User: This site on a GIY-YIG nuclease from Xanthomonadales mixes greasy helical side chains with acidic groups and loop backbone. How can a nanobody cover the nonpolar parts while satisfying the polar ones?

Target: MERQPCVYLLASARNGTIYVGVTSDLVTRIWQHREHVAGGFSARHDVTRLVWYEQHDAMESAIQREKRIKKWNREWKLRLIDSSNPSWRDLWPEIIGAVPTANVHGSPPSRG

Starting nanobody: EVQLVESGGGLVQAGGSLRLSCVASGITLGESRIAWYRQPPGNERDWVATIYQDMTFYADSVKGRFTVSRDNAKNTLYLQMNSLEPEDTATYYCWDRGRKIWGQGTLVTVSS

Computed backbone of the complex, before any changes:
Amino acid sequence: MERQPCVYLLASARNGTIYVGVTSDLVTRIWQHREHVAGGFSARHDVTRLVWYEQHDAMESAIQREKRIKKWNREWKLRLIDSSNPSWRDLWPEIIGAVPTANVHGSPPSRG
Amino acid sequence: EVQLVESGGGLVQAGGSLRLSCVASGITLGESRIAWYRQPPGNERDWVATIYQDMTFYADSVKGRFTVSRDNAKNTLYLQMNSLEPEDTATYYCWDRGRKIWGQGTLVTVSS
């Protein structure tokens, strides 16, 4: 089975609380957040809307990216979301295959 | 070499039931992200349901009526459709997101 490392941002609402995470399996991890089985910050604050993600070829590069984004102030995190997902729509349907335009927001270097 | 083949479609009265099958060859369905889609006449393909590992996800229009399941021994995905409505009339496809492979489809016609 093919899985790709991802860095992702969850939000509680538009302009709400933001959570930064990294995973080797985006669908399983976002499902865990949405079901509140992951615990931690996202469960205590009901932060479950997937608003941004980025695929990586290696887990090490995803971890380094996640560590950098975690150190950003809020304005930089908001800018990251706004540039690719200005409506802050939930990207969950995209990653479970419920919309045909998968991966439009998966990699910032991807320019069409 | 890799194929998905749907079957089980047919004509059924509103309120009736059908079970669709999607048989895979050349791949193992086990931990793959597999989805059912449907294409109503004259319309685009719409997502119906996804199975990933032990997780299942459904479009709102089919929740409570449709159930997706997998038989790993037969390498087969099923879609049990109950309480069928004329709006469920469509060609039904299975989709392997990882390999970007569609089946050829099976037609379901629900008459009132």

Expert: We can compare each candidate with the best design so far, beginning with a nanobody that has no reliably predicted pose. All structures and outcomes here are computed, and none is confirmed by experiment. Numbering is sequential along each chain, without an antibody scheme.

User: What happens with arginine 33 to serine in the binder's CDR1 and phenylalanine 57 to tyrosine in CDR2?

Expert: Neither original residue has dependable contacts, and the candidate is predicted to bind worse. It also lacks a credible pose, so the structure offers no explanation.

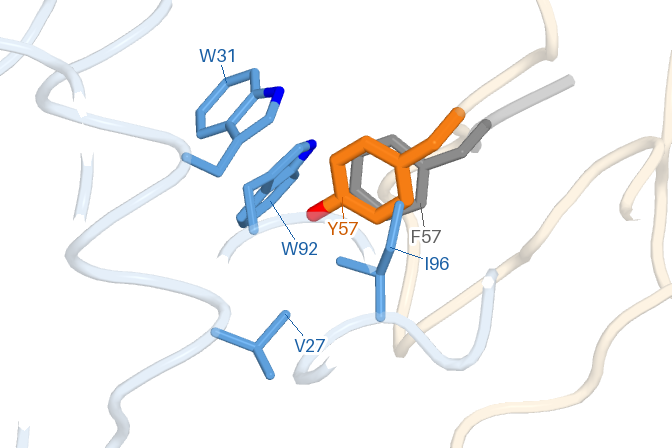
Phenylalanine 57 to tyrosine, with the old side chain gray, the new one orange, and target Val27, Trp31, Trp92 and Ile96 blue. Here and below, any dashes link polar atoms that lie close in one sampled model; the discussion ignores those that don't recur across predictions.

User: And arginine 33 to glutamate?

Expert: Arg33 has no assignable partner. This candidate is predicted to bind better and is carried forward. Glu33 rests against target Ile96 and hydrogen bonds to the backbone of target Gly97. A shorter side chain may fit here more easily than arginine.

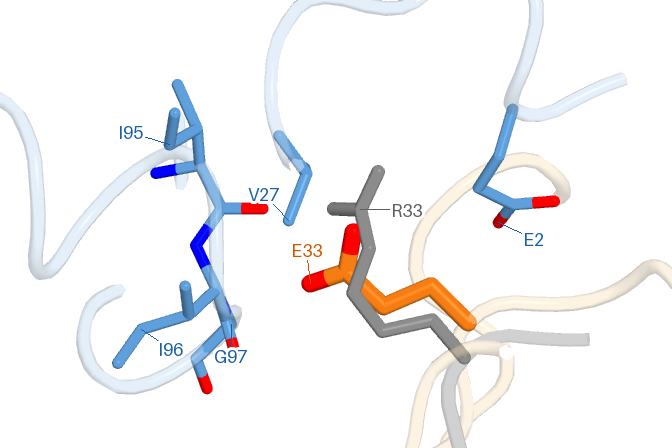
Arginine 33 to glutamate, with target Ile95, Ile96 and Gly97.

User: What about glutamate 31 to tyrosine with threonine 50 to tryptophan?

Expert: Glu31 has no consistent partner, while Thr50 touches target Ile96 and hydrogen bonds to its backbone. The pair is computed to be highly unfavorable, leaving no reliable pose. Tryptophan may crowd a spot suited to a small hydroxyl group, though the substitutions cannot be separated.

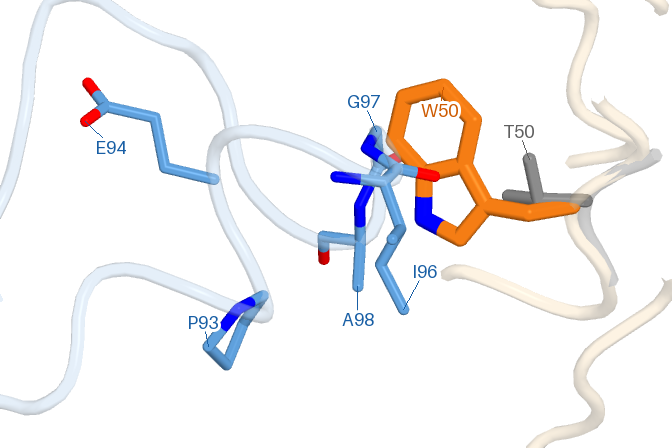
Threonine 50 to tryptophan, overlaid on the earlier pose, with target Ile96, Gly97 and Ala98.

User: Threonine 50 to isoleucine, with arginine 97 to isoleucine in CDR3?

Expert: Thr50 bonds to the backbone of target Ile96. Arg97 bonds to that of target Glu94 and lies against target Ile95. This is a far poorer predicted binder, with uncertain placement. Isoleucine's side chain can make neither hydrogen bond, and either loss could matter.

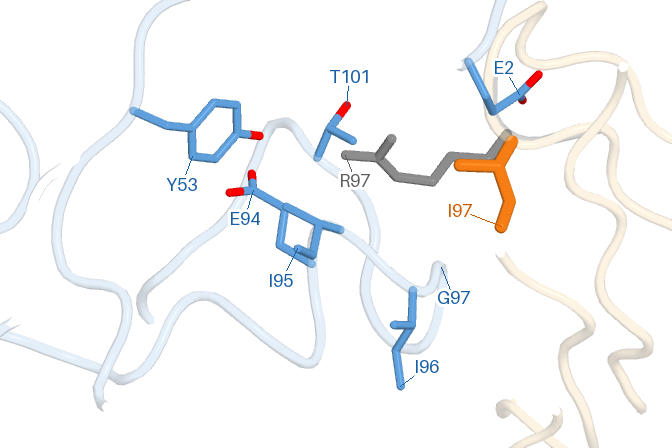
Arginine 97 to isoleucine, overlaid on the earlier pose, with target Glu94 and Ile95.

User: Serine 32 to asparagine, with phenylalanine 57 to tyrosine?

Expert: Ser32 makes no regular contact, whereas Phe57 nestles among target Trp31, Trp92 and Ile96. The candidate is predicted to bind much worse and has no trustworthy pose. A hydroxyl may be unwelcome in that nonpolar cluster, but Asn32 could contribute.

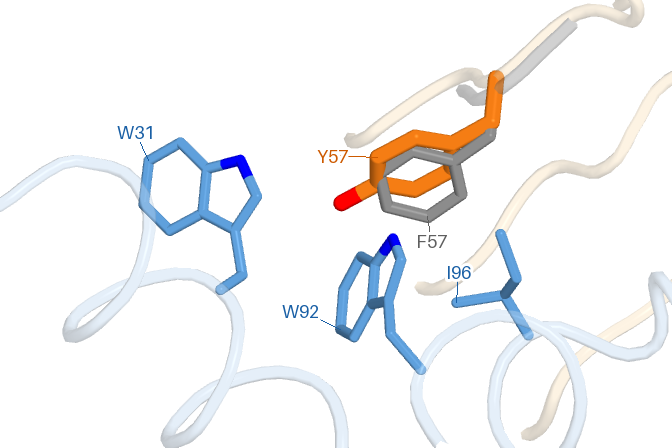
Phenylalanine 57 to tyrosine, overlaid on the earlier pose, with target Trp31, Trp92 and Ile96.

User: How about tyrosine 52 to alanine with phenylalanine 57 to leucine?

Expert: In CDR2, Tyr52 covers target Asp25 and Val27 and hydrogen bonds to the aspartate, while Phe57 meets the tryptophan cluster. The combination is computed to be strongly unfavorable. No dependable pose remains, perhaps because removing both rings sacrifices too much packing.

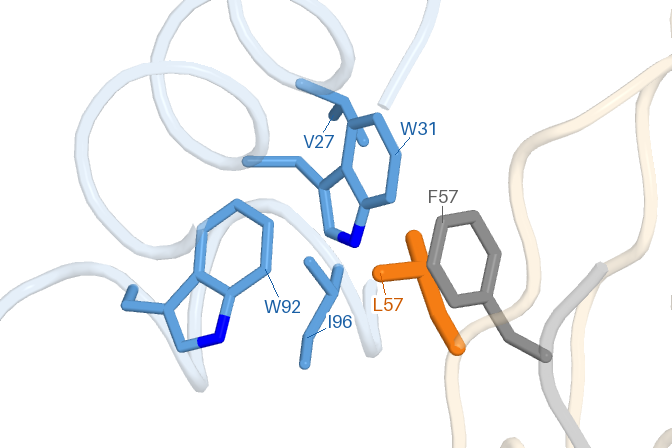
Phenylalanine 57 to leucine, with target Val27, Trp31, Trp92 and Ile96.

User: Arginine 97 to lysine, with lysine 100 to leucine?

Expert: Arg97 contacts target Glu94 and Ile95, and Lys100 grazes target Thr101. The result is a better predicted binder, so both substitutions join Glu33. Lys97 lies against target Ile95 and Gly97 without arginine's backbone bond, and Leu100 brushes target Thr101 and Ala102. These modest changes do not clearly explain the gain, and neither can be credited alone.

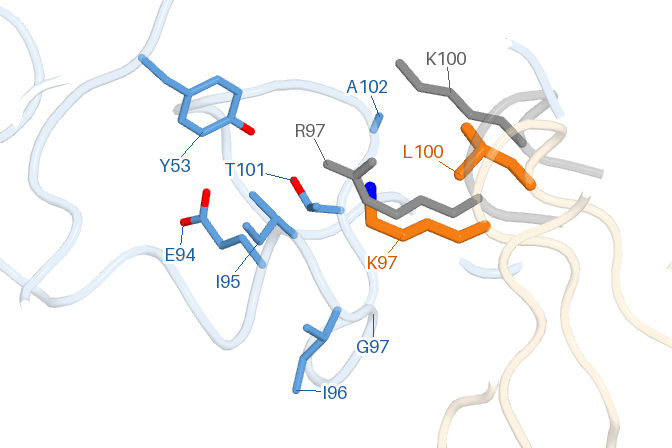
Arginine 97 to lysine and lysine 100 to leucine, with target Ile95, Gly97, Thr101 and Ala102.

User: Glutamate 31 to isoleucine, with phenylalanine 57 to leucine?

Expert: Glu31 now shares a backbone-to-backbone hydrogen bond with target Met1, and Phe57 touches target Val27, Trp31, Trp92 and Ile96. This candidate is predicted to bind far worse and cannot be placed reliably. Leucine may fill the cluster less well than a flat ring, though its effect is not isolated.

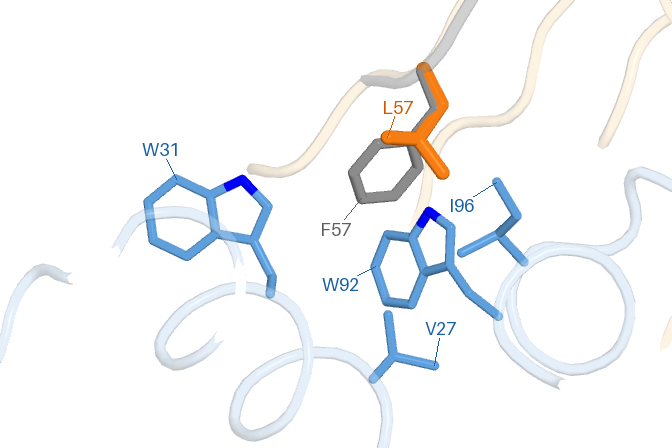
Phenylalanine 57 to leucine, overlaid on the earlier pose, with target Trp31, Trp92 and Ile96.

User: What does methionine 55 to leucine do?

Expert: Met55, in CDR2, lies across target Thr28 and Trp31. The substitution is computed to be very unfavorable, and the pose becomes uncertain. Both residues are nonpolar, so methionine's reach and flexible, unbranched shape probably matter.

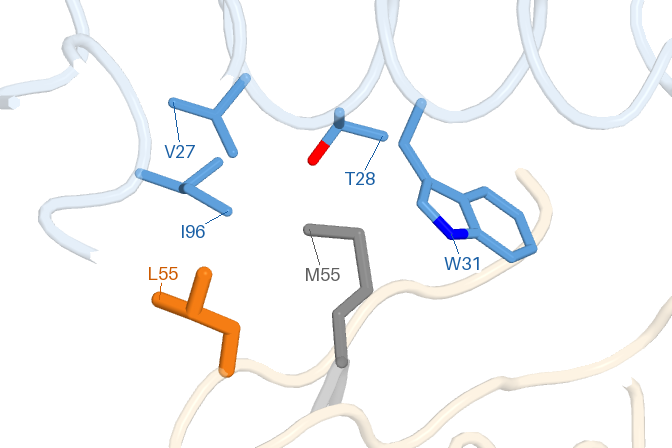
Methionine 55 to leucine, with target Thr28 and Trp31.

User: And tyrosine 52 to alanine alone?

Expert: Tyr52 contacts target Met1, Asp25 and Val27, hydrogen bonding to Asp25. Alanine gives a much poorer predicted binder with no settled pose. A methyl group presumably replaces neither the ring's surface nor its hydroxyl.

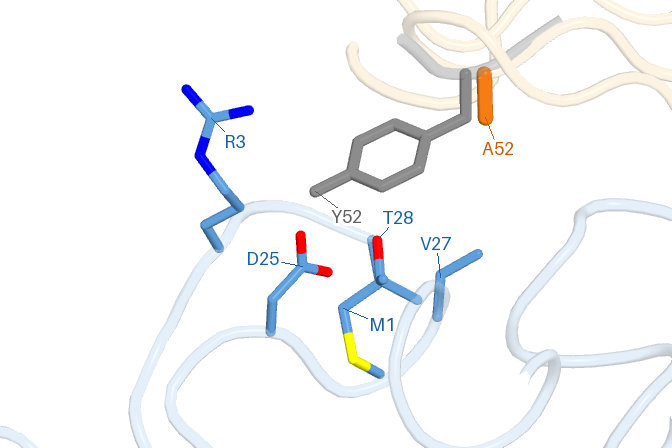
Tyrosine 52 to alanine, with target Met1, Asp25 and Val27.

User: Phenylalanine 57 to tyrosine by itself?

Expert: Phe57 sits among target Val27, Trp31, Trp92 and Ile96. The candidate is predicted to bind far worse, without a credible pose. The added hydroxyl alone is enough, likely because it crowds the cluster or loses water without gaining a partner.

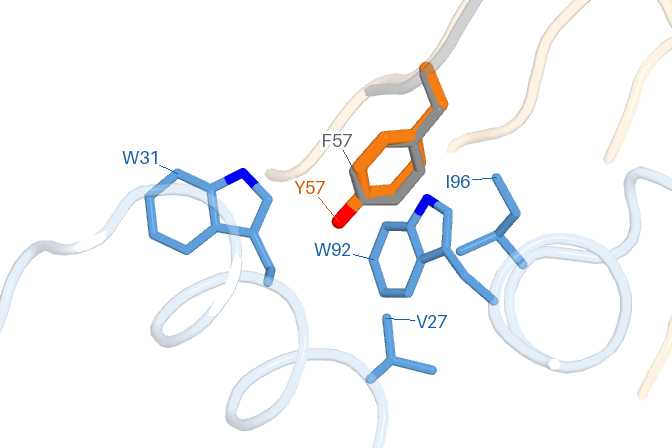
Phenylalanine 57 to tyrosine, overlaid on the earlier pose, with target Val27, Trp31, Trp92 and Ile96.

User: What about glutamate 33 to leucine?

Expert: Glu33 touches target Met1 and Ile96 and bonds to the backbone of target Gly97. Leucine is computed to be favorable and is kept alongside Lys97 and Leu100. It rests on target Glu2 and Ile96. Target Glu2 also gains a salt bridge with binder Lys97 and contact with binder Tyr52. Binder Arg99 reaches target Met1, while binder Thr50 loses its packing against target Ile96. Removing a negative charge plausibly lets the target's Glu2 approach.

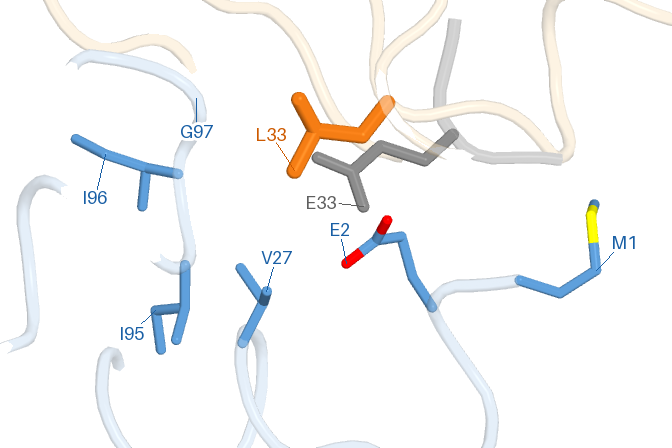
Glutamate 33 to leucine, with target Met1, Glu2, Ile96 and Gly97.

User: And leucine 33 to phenylalanine?

Expert: Leu33 contacts target Glu2 and Ile96. Phenylalanine is predicted to bind worse. It meets target Ile95 and Ile96, but the nanobody shifts, gaining some contacts while losing others, including binder Lys97's salt bridge. The ring seems too bulky for the previous arrangement.

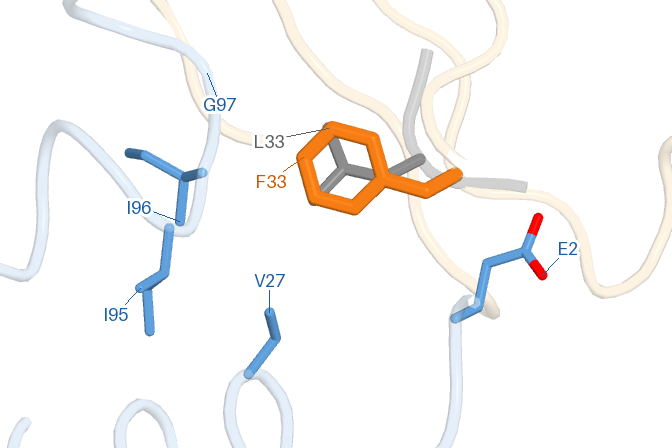
Leucine 33 to phenylalanine, with target Glu2, Ile95 and Ile96.

User: Tyrosine 52 to threonine, with phenylalanine 57 to valine?

Expert: Tyr52 covers target Glu2, Asp25 and Val27, and Phe57 meets target Trp31, Trp92 and Ile96. This is a far poorer predicted binder. Thr52 only skims target Val27, and Val57 hardly reaches target Trp92 and Ile96. The pose moves, bringing binder Asp54 near the like charge of target Asp25. The smaller side chains probably leave both patches underfilled.

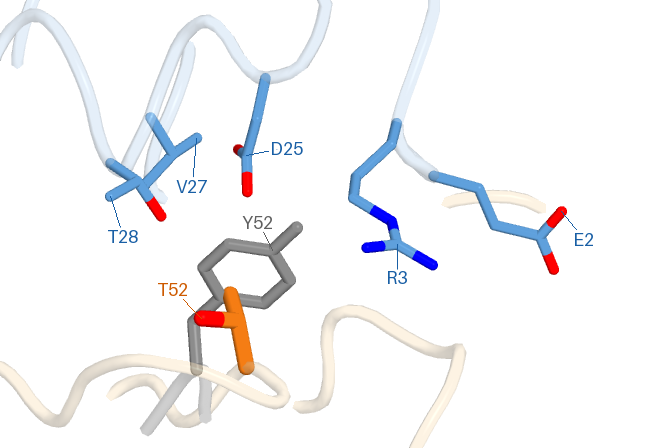
Tyrosine 52 to threonine, with target Glu2, Asp25 and Val27.

User: Tyrosine 52 to isoleucine, with leucine 100 to tyrosine?

Expert: Tyr52 spans target Glu2, Asp25 and Val27, while Leu100 leans on target Thr101. The pair is computed to be strongly unfavorable. Ile52 keeps only the Val27 contact, Tyr100 just brushes Thr101, and binder Gln53 loses its bond to target Asp25. Nonpolar bulk at 52 may be insufficient, although Tyr100 could share responsibility.

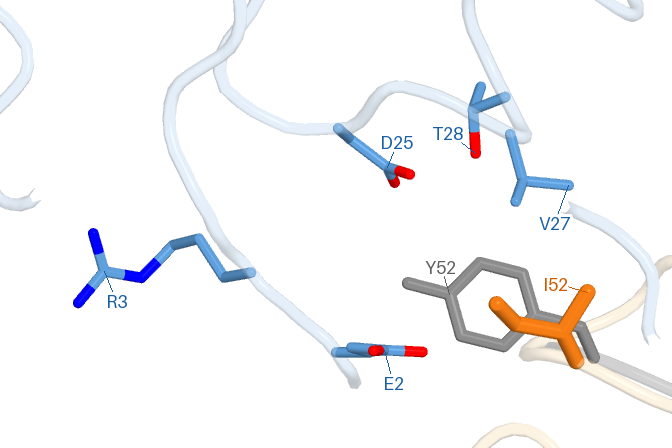
Tyrosine 52 to isoleucine, with target Glu2, Asp25 and Val27.

User: Glutamine 53 to aspartate, with leucine 100 to histidine?

Expert: Gln53 hydrogen bonds to target Asp25 and Thr28, and Leu100 touches target Thr101. The candidate is predicted to bind about equally well and is not kept. Asp53 forms a salt bridge with target Arg3, while His100 grazes target Thr101. The new charge pair may offset the lost contacts.

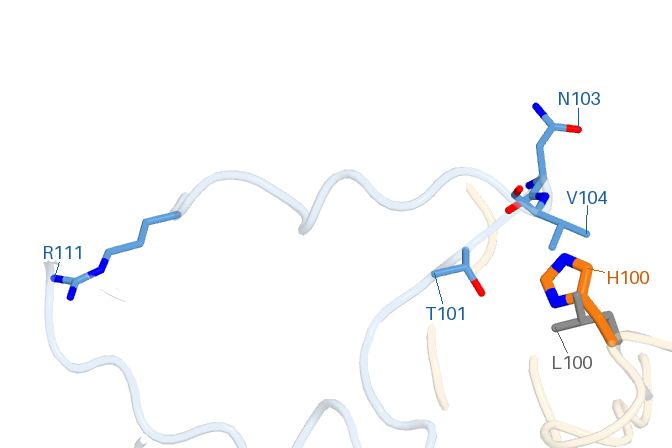
Leucine 100 to histidine, with target Thr101, Asn103, Val104 and Arg111.

User: Leucine 33 to asparagine, with glycine 98 to glutamate?

Expert: Leu33 rests on target Glu2 and Ile96, and Gly98 in CDR3 lightly contacts that glutamate. This candidate is predicted to bind much worse. Asn33 bonds to the backbone of target Ile95, Glu98 presses against target Met1 and Glu2, and binder Lys97's salt bridge disappears. Repulsion between the glutamates and lost nonpolar packing are both plausible causes.

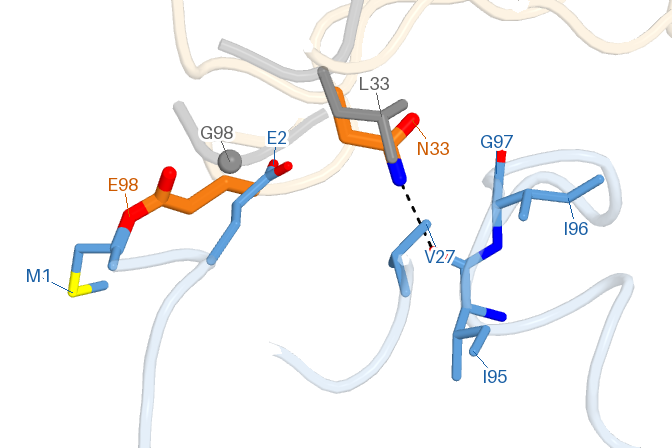
Leucine 33 to asparagine and glycine 98 to glutamate, with target Met1, Glu2, Ile95 and Ile96.

User: How does tyrosine 52 to lysine fare?

Expert: Tyr52 covers target Glu2, Asp25 and Val27. Lysine makes a poorer predicted binder. It keeps the Val27 contact and forms a salt bridge with Asp25, but binder Gln53 loses its hydrogen bonds. Despite some new contacts elsewhere, charge pairing appears not to replace the ring's fit.

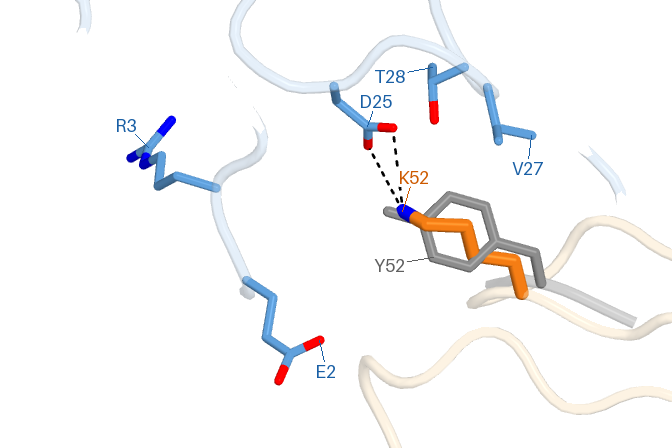
Tyrosine 52 to lysine, with target Asp25, Val27 and Thr28.

User: And lysine 97 to leucine?

Expert: Lys97 pairs with target Glu2 and lies along target Ile95 and Gly97. The substitution is computed to be unfavorable. Leu97 retains only the glycine contact, and the pose shifts, separating binder Leu33 from target Ile96. Lysine's charge and length probably help position the nanobody.

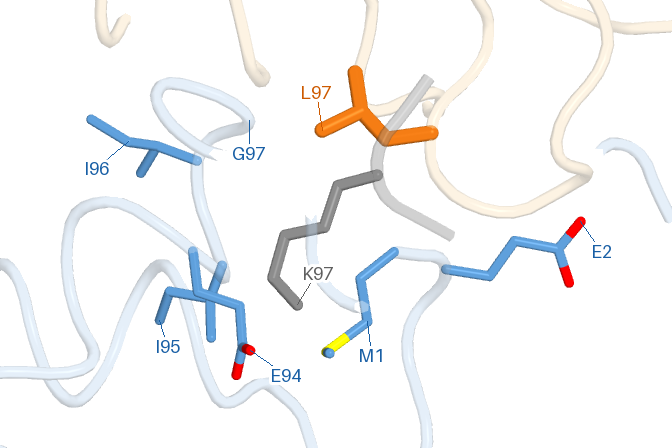
Lysine 97 to leucine, with target Glu2, Ile95 and Gly97.

User: Which design comes out best overall?

Expert: It combines arginine 33 to leucine, reached through glutamate, with arginine 97 to lysine and lysine 100 to leucine. It is predicted to bind far better than the start, with a confidently modelled interface.

Its sequence: EVQLVESGGGLVQAGGSLRLSCVASGITLGESLIAWYRQPPGNERDWVATIYQDMTFYADSVKGRFTVSRDNAKNTLYLQMNSLEPEDTATYYCWDKGRLIWGQGTLVTVSS

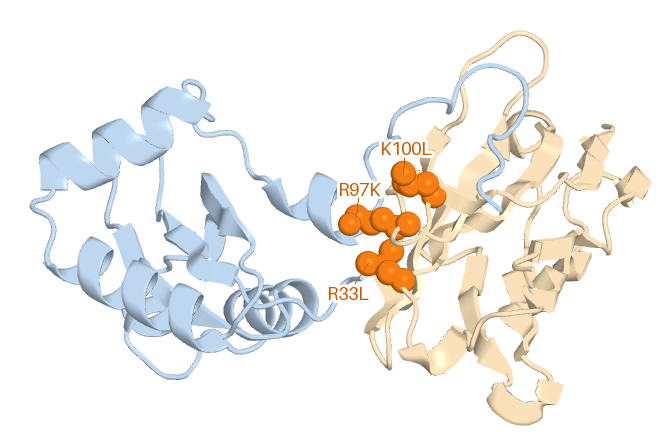
The whole final complex, with the target pale blue, the binder pale orange and side chains that differ from the start as orange spheres.

User: What does this target want from a binder?

Expert: In CDR2, the predictions favor Phe57 against target Trp31, Trp92 and Ile96, flexible Met55 over target Thr28 and Trp31, and Tyr52 offering both a ring and a hydrogen bond to target Asp25. They also favor medium-sized, nonpolar Leu33 beside target Ile96, and positive Lys97 opposite target Glu2.

Binder Thr50 and framework Tyr37 bond to the backbone of target Ile96 and Gly97 respectively, with binder Trp47 and Trp95 packing nearby, though none is varied alone. Binder positions 53 and 100 appear more tolerant.

The predictions argue against a hydroxyl at 57, leucine at 55 or 97, losing the ring at 52, and charge or excess bulk at 33. Less certainly, since the evidence comes from paired substitutions, they disfavor shrinking 57, replacing Thr50 with a larger nonpolar residue, and placing an acid at 98 beside target Glu2.